# Mutating a nanobody against Cdkl2

The target is Cdkl2 from Acrasis kona.

Target sequence: MKRIFTVIDLRVNHDKEIPLRADVRLENHRWEATSSRNDILSVSLKPGMQPGVKYPNHNATFVCRGLRAGQATVTFVYRLPNDTVELQKRRVIFNVLNK

Starting nanobody, numbered sequentially along the chain: QVQLVESGGGLVQPGGSLRLSCAASGSTSNGILMGWYRQAPGKQRELVAHITRSGGTYYADSVKGRFTISRDNAKNTVYLQMNSLKPEDTAVYYCNEYRLRPESDGDYVLNKDPSWGQGTQVTVSS

This is the structural model for those sequences.
């Protein structure tokens, strides 16, 4: 099956922010992100984006930083913390470029 | 689509217990996320508890420690065990189910609109 993915070109040592919206119908679910190649592209949750109270609905912004030329896929999932069921899934392909 | 049938409601004294059941059927039912909501007269419907297909749970603060949501995947049924019932728990209790919808590129999201049951009345009074 052929699919069209979101593809982003990103220079080494540059950042791209990926904002993701909470689903107001789902209490305590949170976005989580992983990179297929942490040596090529790192992903982290932007500080200060979530309140410090009980598990409310949480918008999230992830910062993706190009580390080394190559290709990496970042997978975002929306789920209860530590649950295996993923209620939303989104993927972004990064082409990390020298220069 | 999905059909949801709630049962187990009734009249109970304060401090009593009830167990609600919600049986899901239909070709598209997979129980990925099921929940109990309640609506008291003059109030908006509010979430009571969720459970995912793998057993992940969430409870509203007002029911934590008193209510337990559980499921039997073989029967495609969810339960709400309600203990230490208070008059404030009086409401129509509704079951719902969300399903995953695939998007292009292999991504997915929950359905925009869940399927709802018709509700079961719980009345807590002396």
């Amino acid at each position: 099956m052929k699919r069209i993915f979101t593809v982003i070109d990103l220079r080494v040592n540059h950042d791209k922010e990926i904002p993701l919206r909470a689903d107001v119908r789902l209490e305590n679910h949170r976005w989580e992100a992983t990179s297929s190649r942490n040596d090529i592209l790192s992903v982290s949750l932007k500080p200060g984006m979530q309140p410090g109270v009980k598990y409310p609905n949480h918008n999230a912004t992830f910062v993706c930083r190009g580390l080394r030329a190559g290709q990496a896929t970042v997978t975002f999932v929306y789920r209860l913390p530590n649950d295996t069921v993923e209620l939303q899934k989104r993927r972004v392909i990064f082409n990390v470029l020298n220069k | 689509q999905v059909q949801l049938v709630e049962s187990g409601g009734g009249l109970v004294q304060p401090g009593g217990s009830l167990r609600l059941s919600c049986a899901a059927s239909g070709s598209t039912s997979n129980g990925i996320l099921m929940g109990w909501y309640r609506q008291a007269p003059g109030k908006q419907r509010e979430l009571v508890a969720h459970i995912t297909r793998s057993g992940g749970t969430y409870y509203a603060d007002s029911v934590k420690g008193r209510f337990t949501i559980s499921r039997d995947n073989a029967k495609n049924t969810v339960y709400l065990q309600m203990n230490s019932l208070k008059p404030e728990d009086t409401a129509v209790y509704y079951c719902n189910e969300y399903r995953l919808r695939p998007e292009s590129d292999g991504d997915y999201v929950l359905n925009k609109d869940p399927s709802w049951g018709q509700g079961t009345q719980v009345t807590v009074s002396s």

All structures and binding effects here are computed predictions, and none is an experimental measurement.

## 1. Y108G

Q: In the starting design, our first template, CDR3 residue Tyr108 lies along the target's Glu86, Leu87, Gln88 and Lys89. It hydrogen-bonds to Glu86 and pairs backbones with Lys89. What does Y108G do?

A: Predicted binding is weaker, and the mutant cannot be placed reliably on the target. Glycine removes the ring and makes the backbone more flexible, and either could undermine the pairing. The template stays.

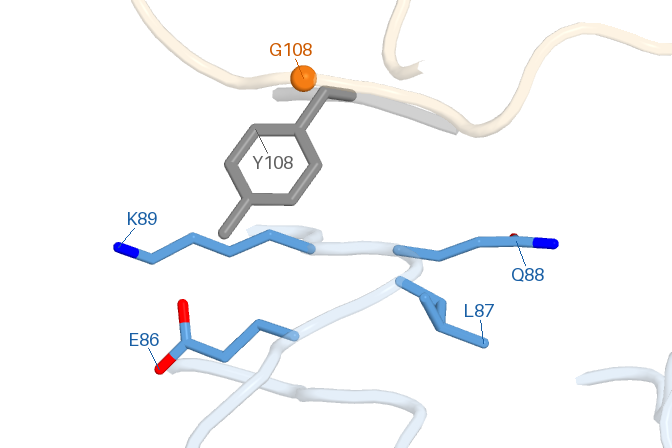
Y108G near target Glu86, Leu87, Gln88 and Lys89, with the old side chain gray, the new one orange and target residues blue. Here and below, any dashes link polar atoms that lie close in one sampled model; only those that persist from model to model count as bonds in the text.

## 2. V109S

Q: Next along CDR3, Val109 rests against the target's Gln88. How does V109S fare?

A: It is predicted to be beneficial. Ser109 touches the same glutamine, so the contacts offer no clear explanation, though a small polar group may suit this polar neighbor. V109S joins the template.

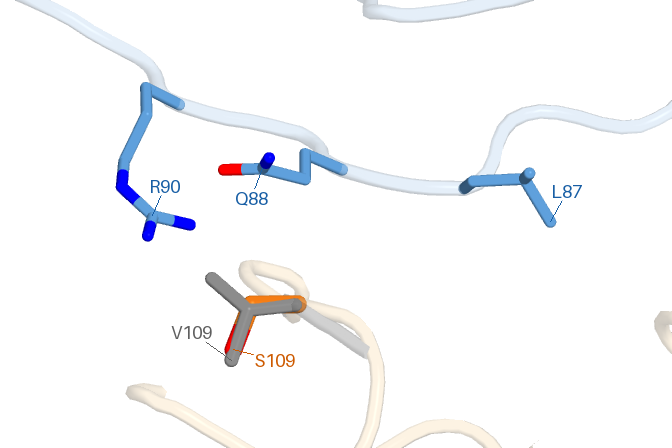
V109S with target Leu87, Gln88 and Arg90.

## 3. L110E

Q: Leu110 in CDR3 contacts the target's Leu26 and Leu87 and forms a backbone hydrogen bond with Leu87. What happens with L110E?

A: Predicted binding is weaker. Glu110 only grazes Gln88, and the nanobody's Tyr108 loses Glu86 and Leu87, although its Tyr98 gains contact with Leu26. A charged group is probably a poor match for this hydrophobic patch. Leu110 stays.

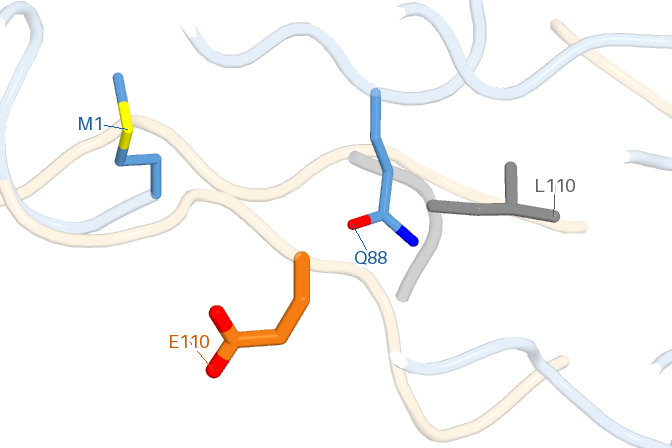
L110E with target Met1 and Gln88, the old binder overlaid on the new pose.

## 4. T52V+Y98R

Q: Thr52 in CDR2 hydrogen-bonds to the target's Asp83 and touches Val85, while Tyr98 in CDR3 leans on the target's Arg25. What is the effect of T52V+Y98R?

A: The pair is predicted to be deleterious and is dropped. Val52 keeps Val85 but has no hydroxyl for Asp83. Arg98 forms a salt bridge with Asp23, yet sits near the like-charged Arg25. Elsewhere, the nanobody's Ile32 and Ser54 gain packing, while hydrogen bonds from Ser54 to target Thr84 and from Asn111 to target Arg25 disappear. Either mutation could be responsible.

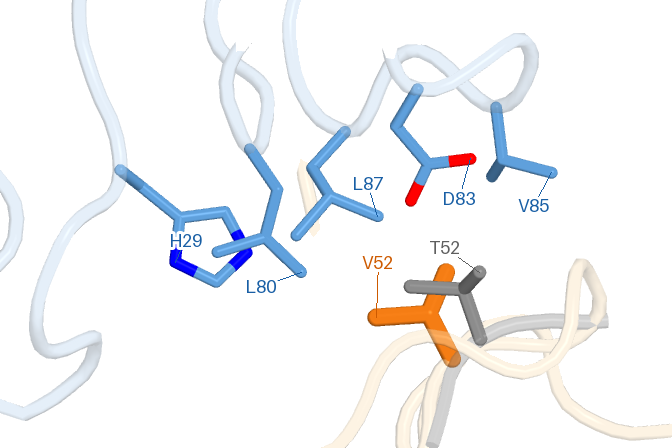
T52V with target His29, Leu80, Asp83, Val85 and Leu87.

## 5. S109F

Q: The template's Ser109 sits against target Gln88. What if S109F puts an aromatic ring there?

A: The mutant has weaker predicted binding. Phe109 merely brushes Leu87 and Gln88, which suggests that this spot offers no pocket for a large ring. Serine is retained.

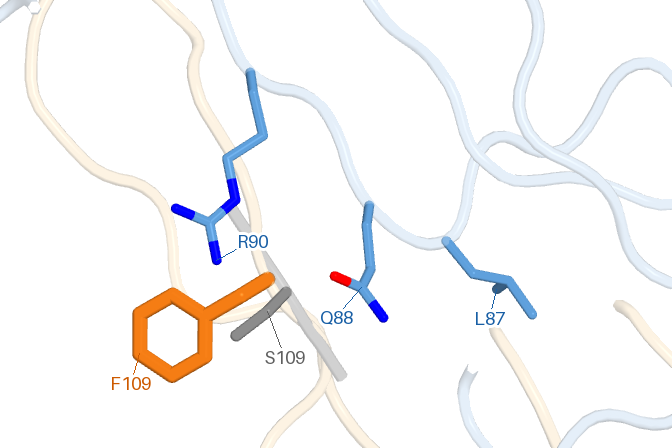
S109F with target Leu87, Gln88 and Arg90.

## 6. Y98T

Q: Y98T replaces the CDR3 ring that lies against target Arg25 with a short polar side chain. How does it compare with the template?

A: It is predicted to be deleterious. Thr98 makes no lasting contact with the target. New contacts from the nanobody's Ile32, Tyr58 and Glu103, to Leu87, Glu27 and Arg90 respectively, do not make up the difference. Tyr98 stays.

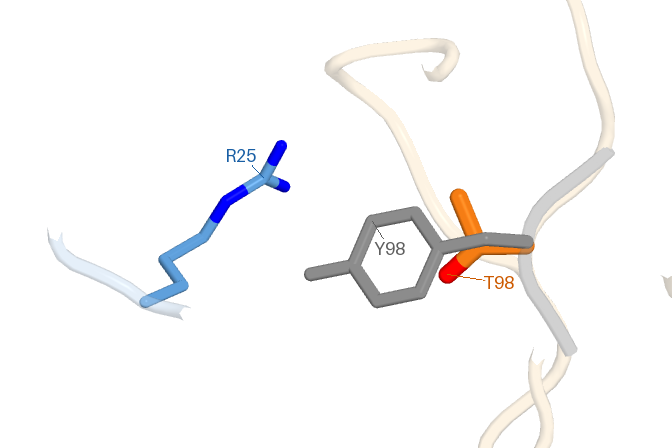
Y98T beside target Arg25.

## 7. Y98A

Q: Y98A trims that same Arg25-facing tyrosine to a methyl group. What follows?

A: Predicted binding is much weaker. Ala98 has no steady partner on the target, though the nanobody's Ile32 again picks up Leu87. Aromatic rings often pair well with arginine, but these contacts do not explain why alanine costs more than threonine. The template is unchanged.

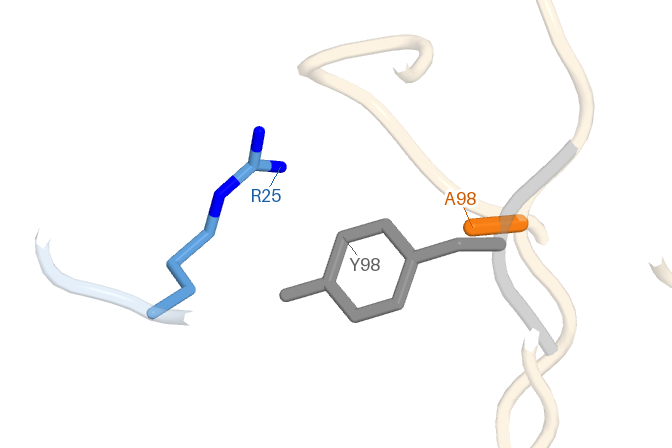
Y98A beside target Arg25.

## 8. Y98G

Q: And Y98G, which removes the side chain touching target Arg25 altogether?

A: This one is predicted to be roughly neutral. Gly98 has no steady target contact either, so losing the ring cannot alone explain the results at this position. Here the nanobody's Leu110 gives up packing with Leu87 and instead touches Arg25, adding a backbone hydrogen bond. Glycine may permit a compensating shift in the loop. The template keeps Tyr98.

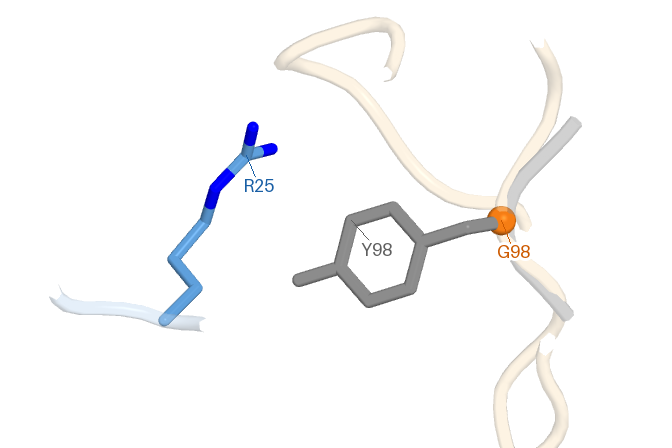
Y98G beside target Arg25.

## 9. L110F

Q: Leu110 nestles against target Leu26 and Leu87 and pairs with the Leu87 backbone. What does the larger hydrophobic side chain of L110F do?

A: It is predicted to be strongly deleterious, and no dependable binding pose emerges. Taken with L110E, this suggests that the site needs leucine's size and shape as well as its nonpolar character. Leu110 remains.

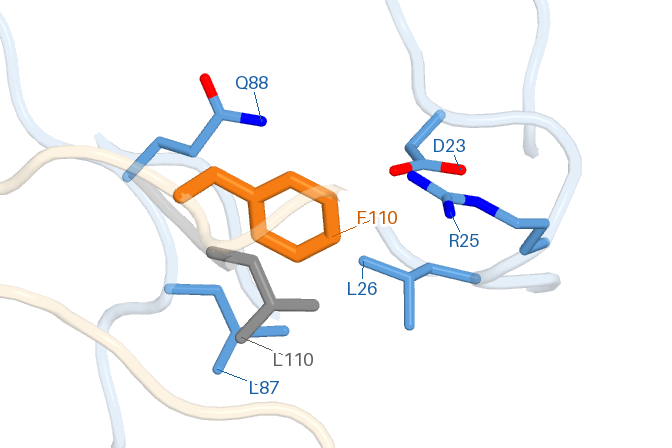
L110F with target Asp23, Arg25, Leu26, Leu87 and Gln88.

## 10. S104Q

Q: In the template, CDR3 residue Ser104 touches the target's Arg3. Does S104Q change anything?

A: Predicted binding is about the same. Gln104 also touches Arg3, and its extra length finds no new partner, so the position seems to accept either polar residue. The mutation is not carried forward.

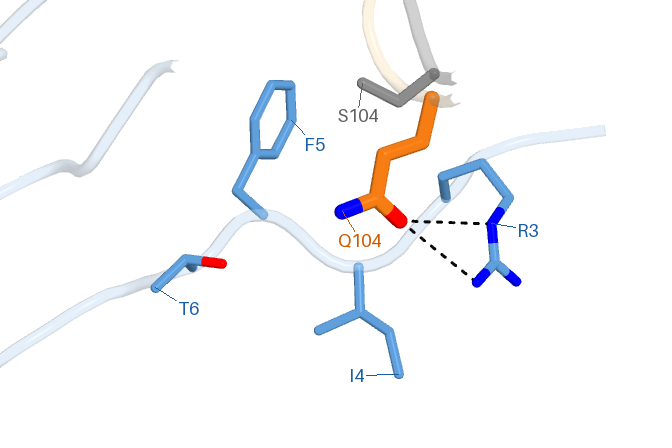
S104Q with target Arg3, Ile4, Phe5 and Thr6.

## 11. Y58G

Q: Tyr58 in CDR2 lies against the target's Glu27 and Asn28. What is the result of Y58G?

A: The mutation is predicted to be neutral. Gly58 hardly reaches Glu27. The nanobody's His50 gains a hydrogen bond to the Glu27 backbone, while its Ser54 loses one to Thr84. Either the ring contributes little or the adjustments offset its loss. The template stands.

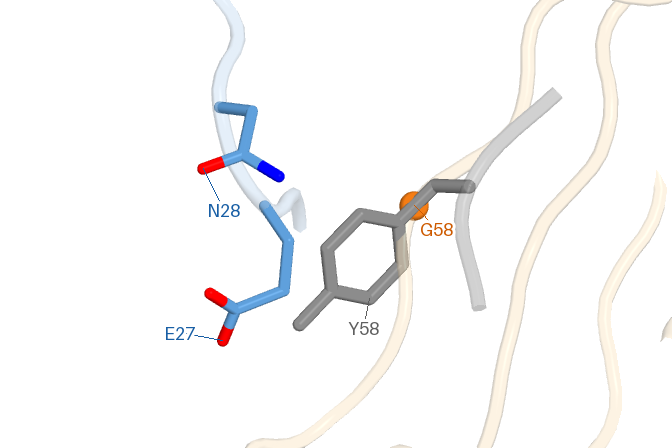
Y58G with target Glu27 and Asn28.

## 12. Y108G

Q: With Ser109 next door, Tyr108 still spans target Glu86 through Lys89, and its backbone also hydrogen-bonds to Arg90. How does Y108G fare in this setting?

A: Predicted binding is far weaker, and again the pose is too uncertain to read. The loop appears to rely on this tyrosine with either valine or serine beside it. Tyr108 is kept.

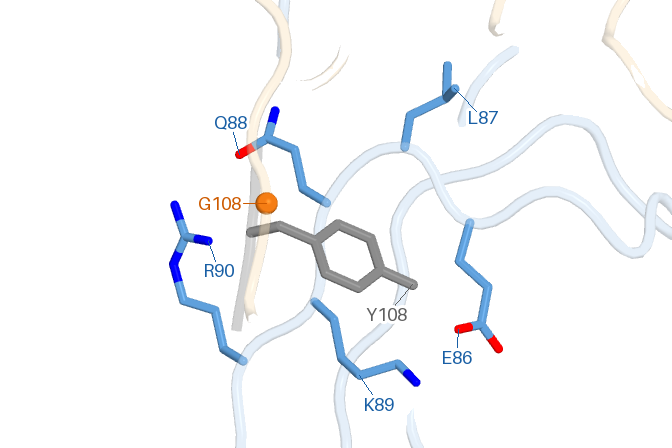
Y108G with target Glu86, Leu87, Gln88, Lys89 and Arg90.

## 13. S109V+K112T

Q: In CDR3, Ser109 contacts target Gln88, and the backbone of Lys112 hydrogen-bonds to target Arg25. What does S109V+K112T do?

A: Together they leave predicted binding essentially unchanged. Val109 touches Gln88, and Thr112 preserves the backbone bond, which needs no particular side chain. The nanobody's Glu103 also gains a salt bridge with Arg90. Since serine was favored over valine earlier, the mutations may offset each other, but K112T is not tested alone. Neither is adopted.

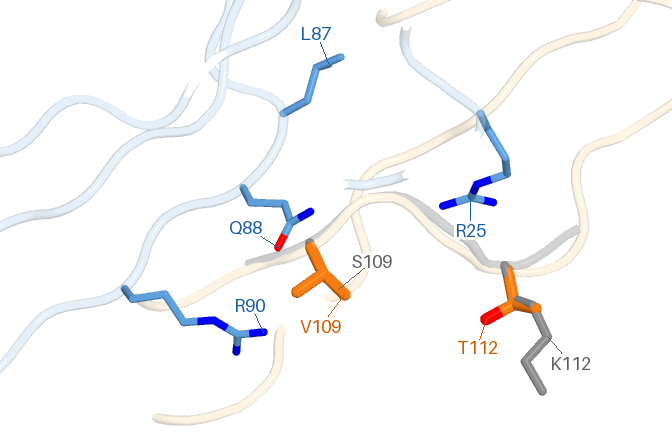
S109V+K112T with target Arg25, Leu87, Gln88 and Arg90.

## 14. E103L

Q: In the template, Glu103 in CDR3 makes only glancing contact with the target's Arg3 and Arg90. What happens when E103L removes its charge?

A: Predicted binding is stronger. Leu103 settles against Arg90, and the nanobody's Ser109 gains a hydrogen bond to Gln88, while its Thr52 loses packing with Asp83. Arginine has a long hydrocarbon stem, and nonpolar contact with it may be worth more than a loosely held opposite charge. E103L enters the template.

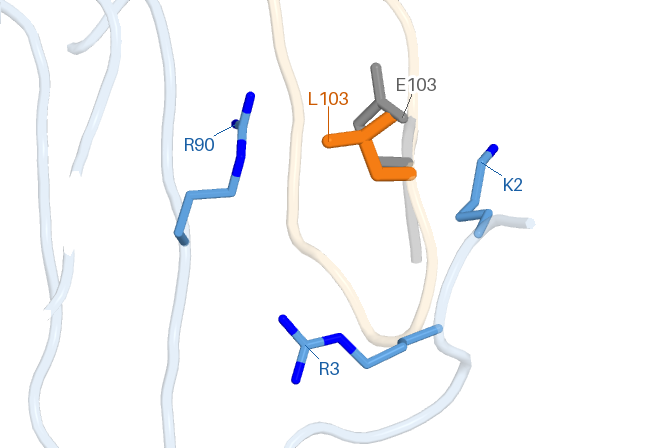
E103L with target Lys2, Arg3 and Arg90.

## 15. Y108N

Q: Tyr108 now covers target Glu86 through Lys89, hydrogen-bonding to the Glu86 side chain and backbone and, through its own backbone, to Lys89 and Arg90. What does Y108N make of this position?

A: It is predicted to be highly deleterious. Asn108 retains only the backbone pairing with Lys89. The nanobody's Leu103 also loses Arg90, and its Ser109 loses Gln88. As with glycine, the likely problem is the missing ring, which seems to seat the surrounding loop. The template holds.

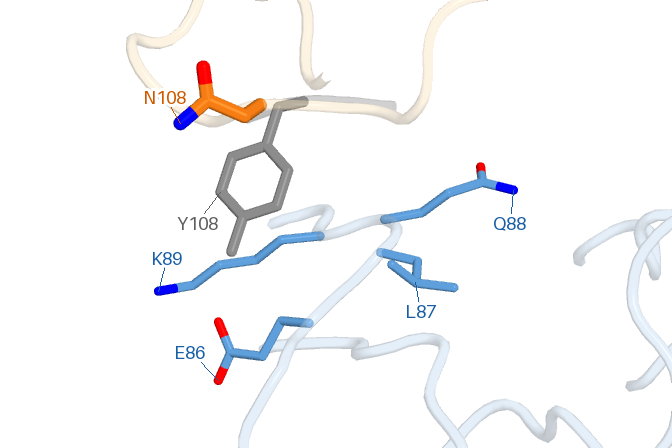
Y108N with target Glu86, Leu87, Gln88 and Lys89.

## 16. Y58D+D105R

Q: Tyr58 in CDR2 rests on target Glu27 and Asn28, and Asp105 in CDR3 makes a backbone hydrogen bond to target Arg91. How does Y58D+D105R turn out?

A: The pair is predicted to be beneficial and becomes the template. Asp58 hydrogen-bonds to the backbone of Glu27 and Asn28 and to the Asn28 side chain, despite the nearby negative charge of Glu27. Arg105 keeps the Arg91 bond and lies against Phe5, and the nanobody's Thr52 regains its packing with Asp83. Both new side chains plausibly help, but their contributions cannot be separated.

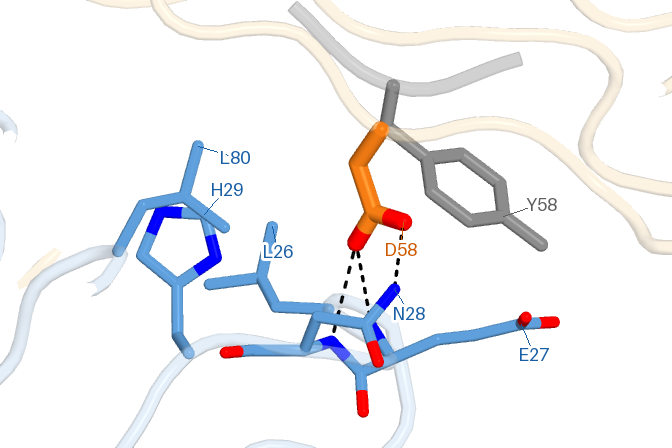
Y58D with target Leu26, Glu27, Asn28, His29 and Leu80.

## What Cdkl2 wants from a binder

The best design is Y58D+E103L+D105R+V109S. Its predicted binding is far stronger than that of the starting nanobody, and its modelled interface is moderately confident.

Final sequence: QVQLVESGGGLVQPGGSLRLSCAASGSTSNGILMGWYRQAPGKQRELVAHITRSGGTDYADSVKGRFTISRDNAKNTVYLQMNSLKPEDTAVYYCNEYRLRPLSRGDYSLNKDPSWGQGTQVTVSS

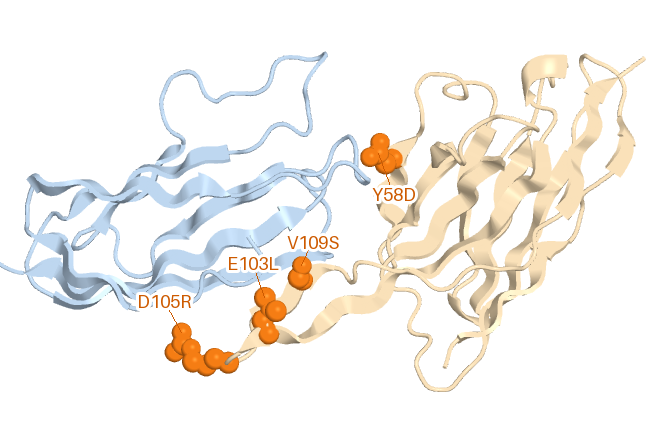
The final complex, with the target pale blue, the binder pale orange and side chains that differ from the start as orange spheres.

The predictions favor a CDR3 that runs along the target from Glu86 to Arg91, held by backbone hydrogen bonds and by the nanobody's Tyr108 and Leu110. Tyrosine at 108 supplies a broad surface and a hydrogen bond to target Glu86, while leucine at 110 fits against target Leu26 and Leu87. The nanobody's Asp107 adds a salt bridge to Arg91, though it is never mutated.

Around that core, the predictions favor a small polar serine at nanobody position 109, facing Gln88, and a nonpolar leucine at 103, against Arg90. Asp58 and Arg105 are favored as a pair, offering hydrogen bonds to the target's Glu27–Asn28 loop and contact with Phe5. In CDR2, Thr52 and Ser54 provide hydroxyls for target Asp83, although neither is tested alone. Position 104 tolerates serine or glutamine.

The predictions argue against shrinking Tyr108, putting a charge or a bulky ring at 110, or placing phenylalanine at 109. At 98, tyrosine beside target Arg25 is the safer choice: glycine is tolerated, but threonine and especially alanine weaken predicted binding.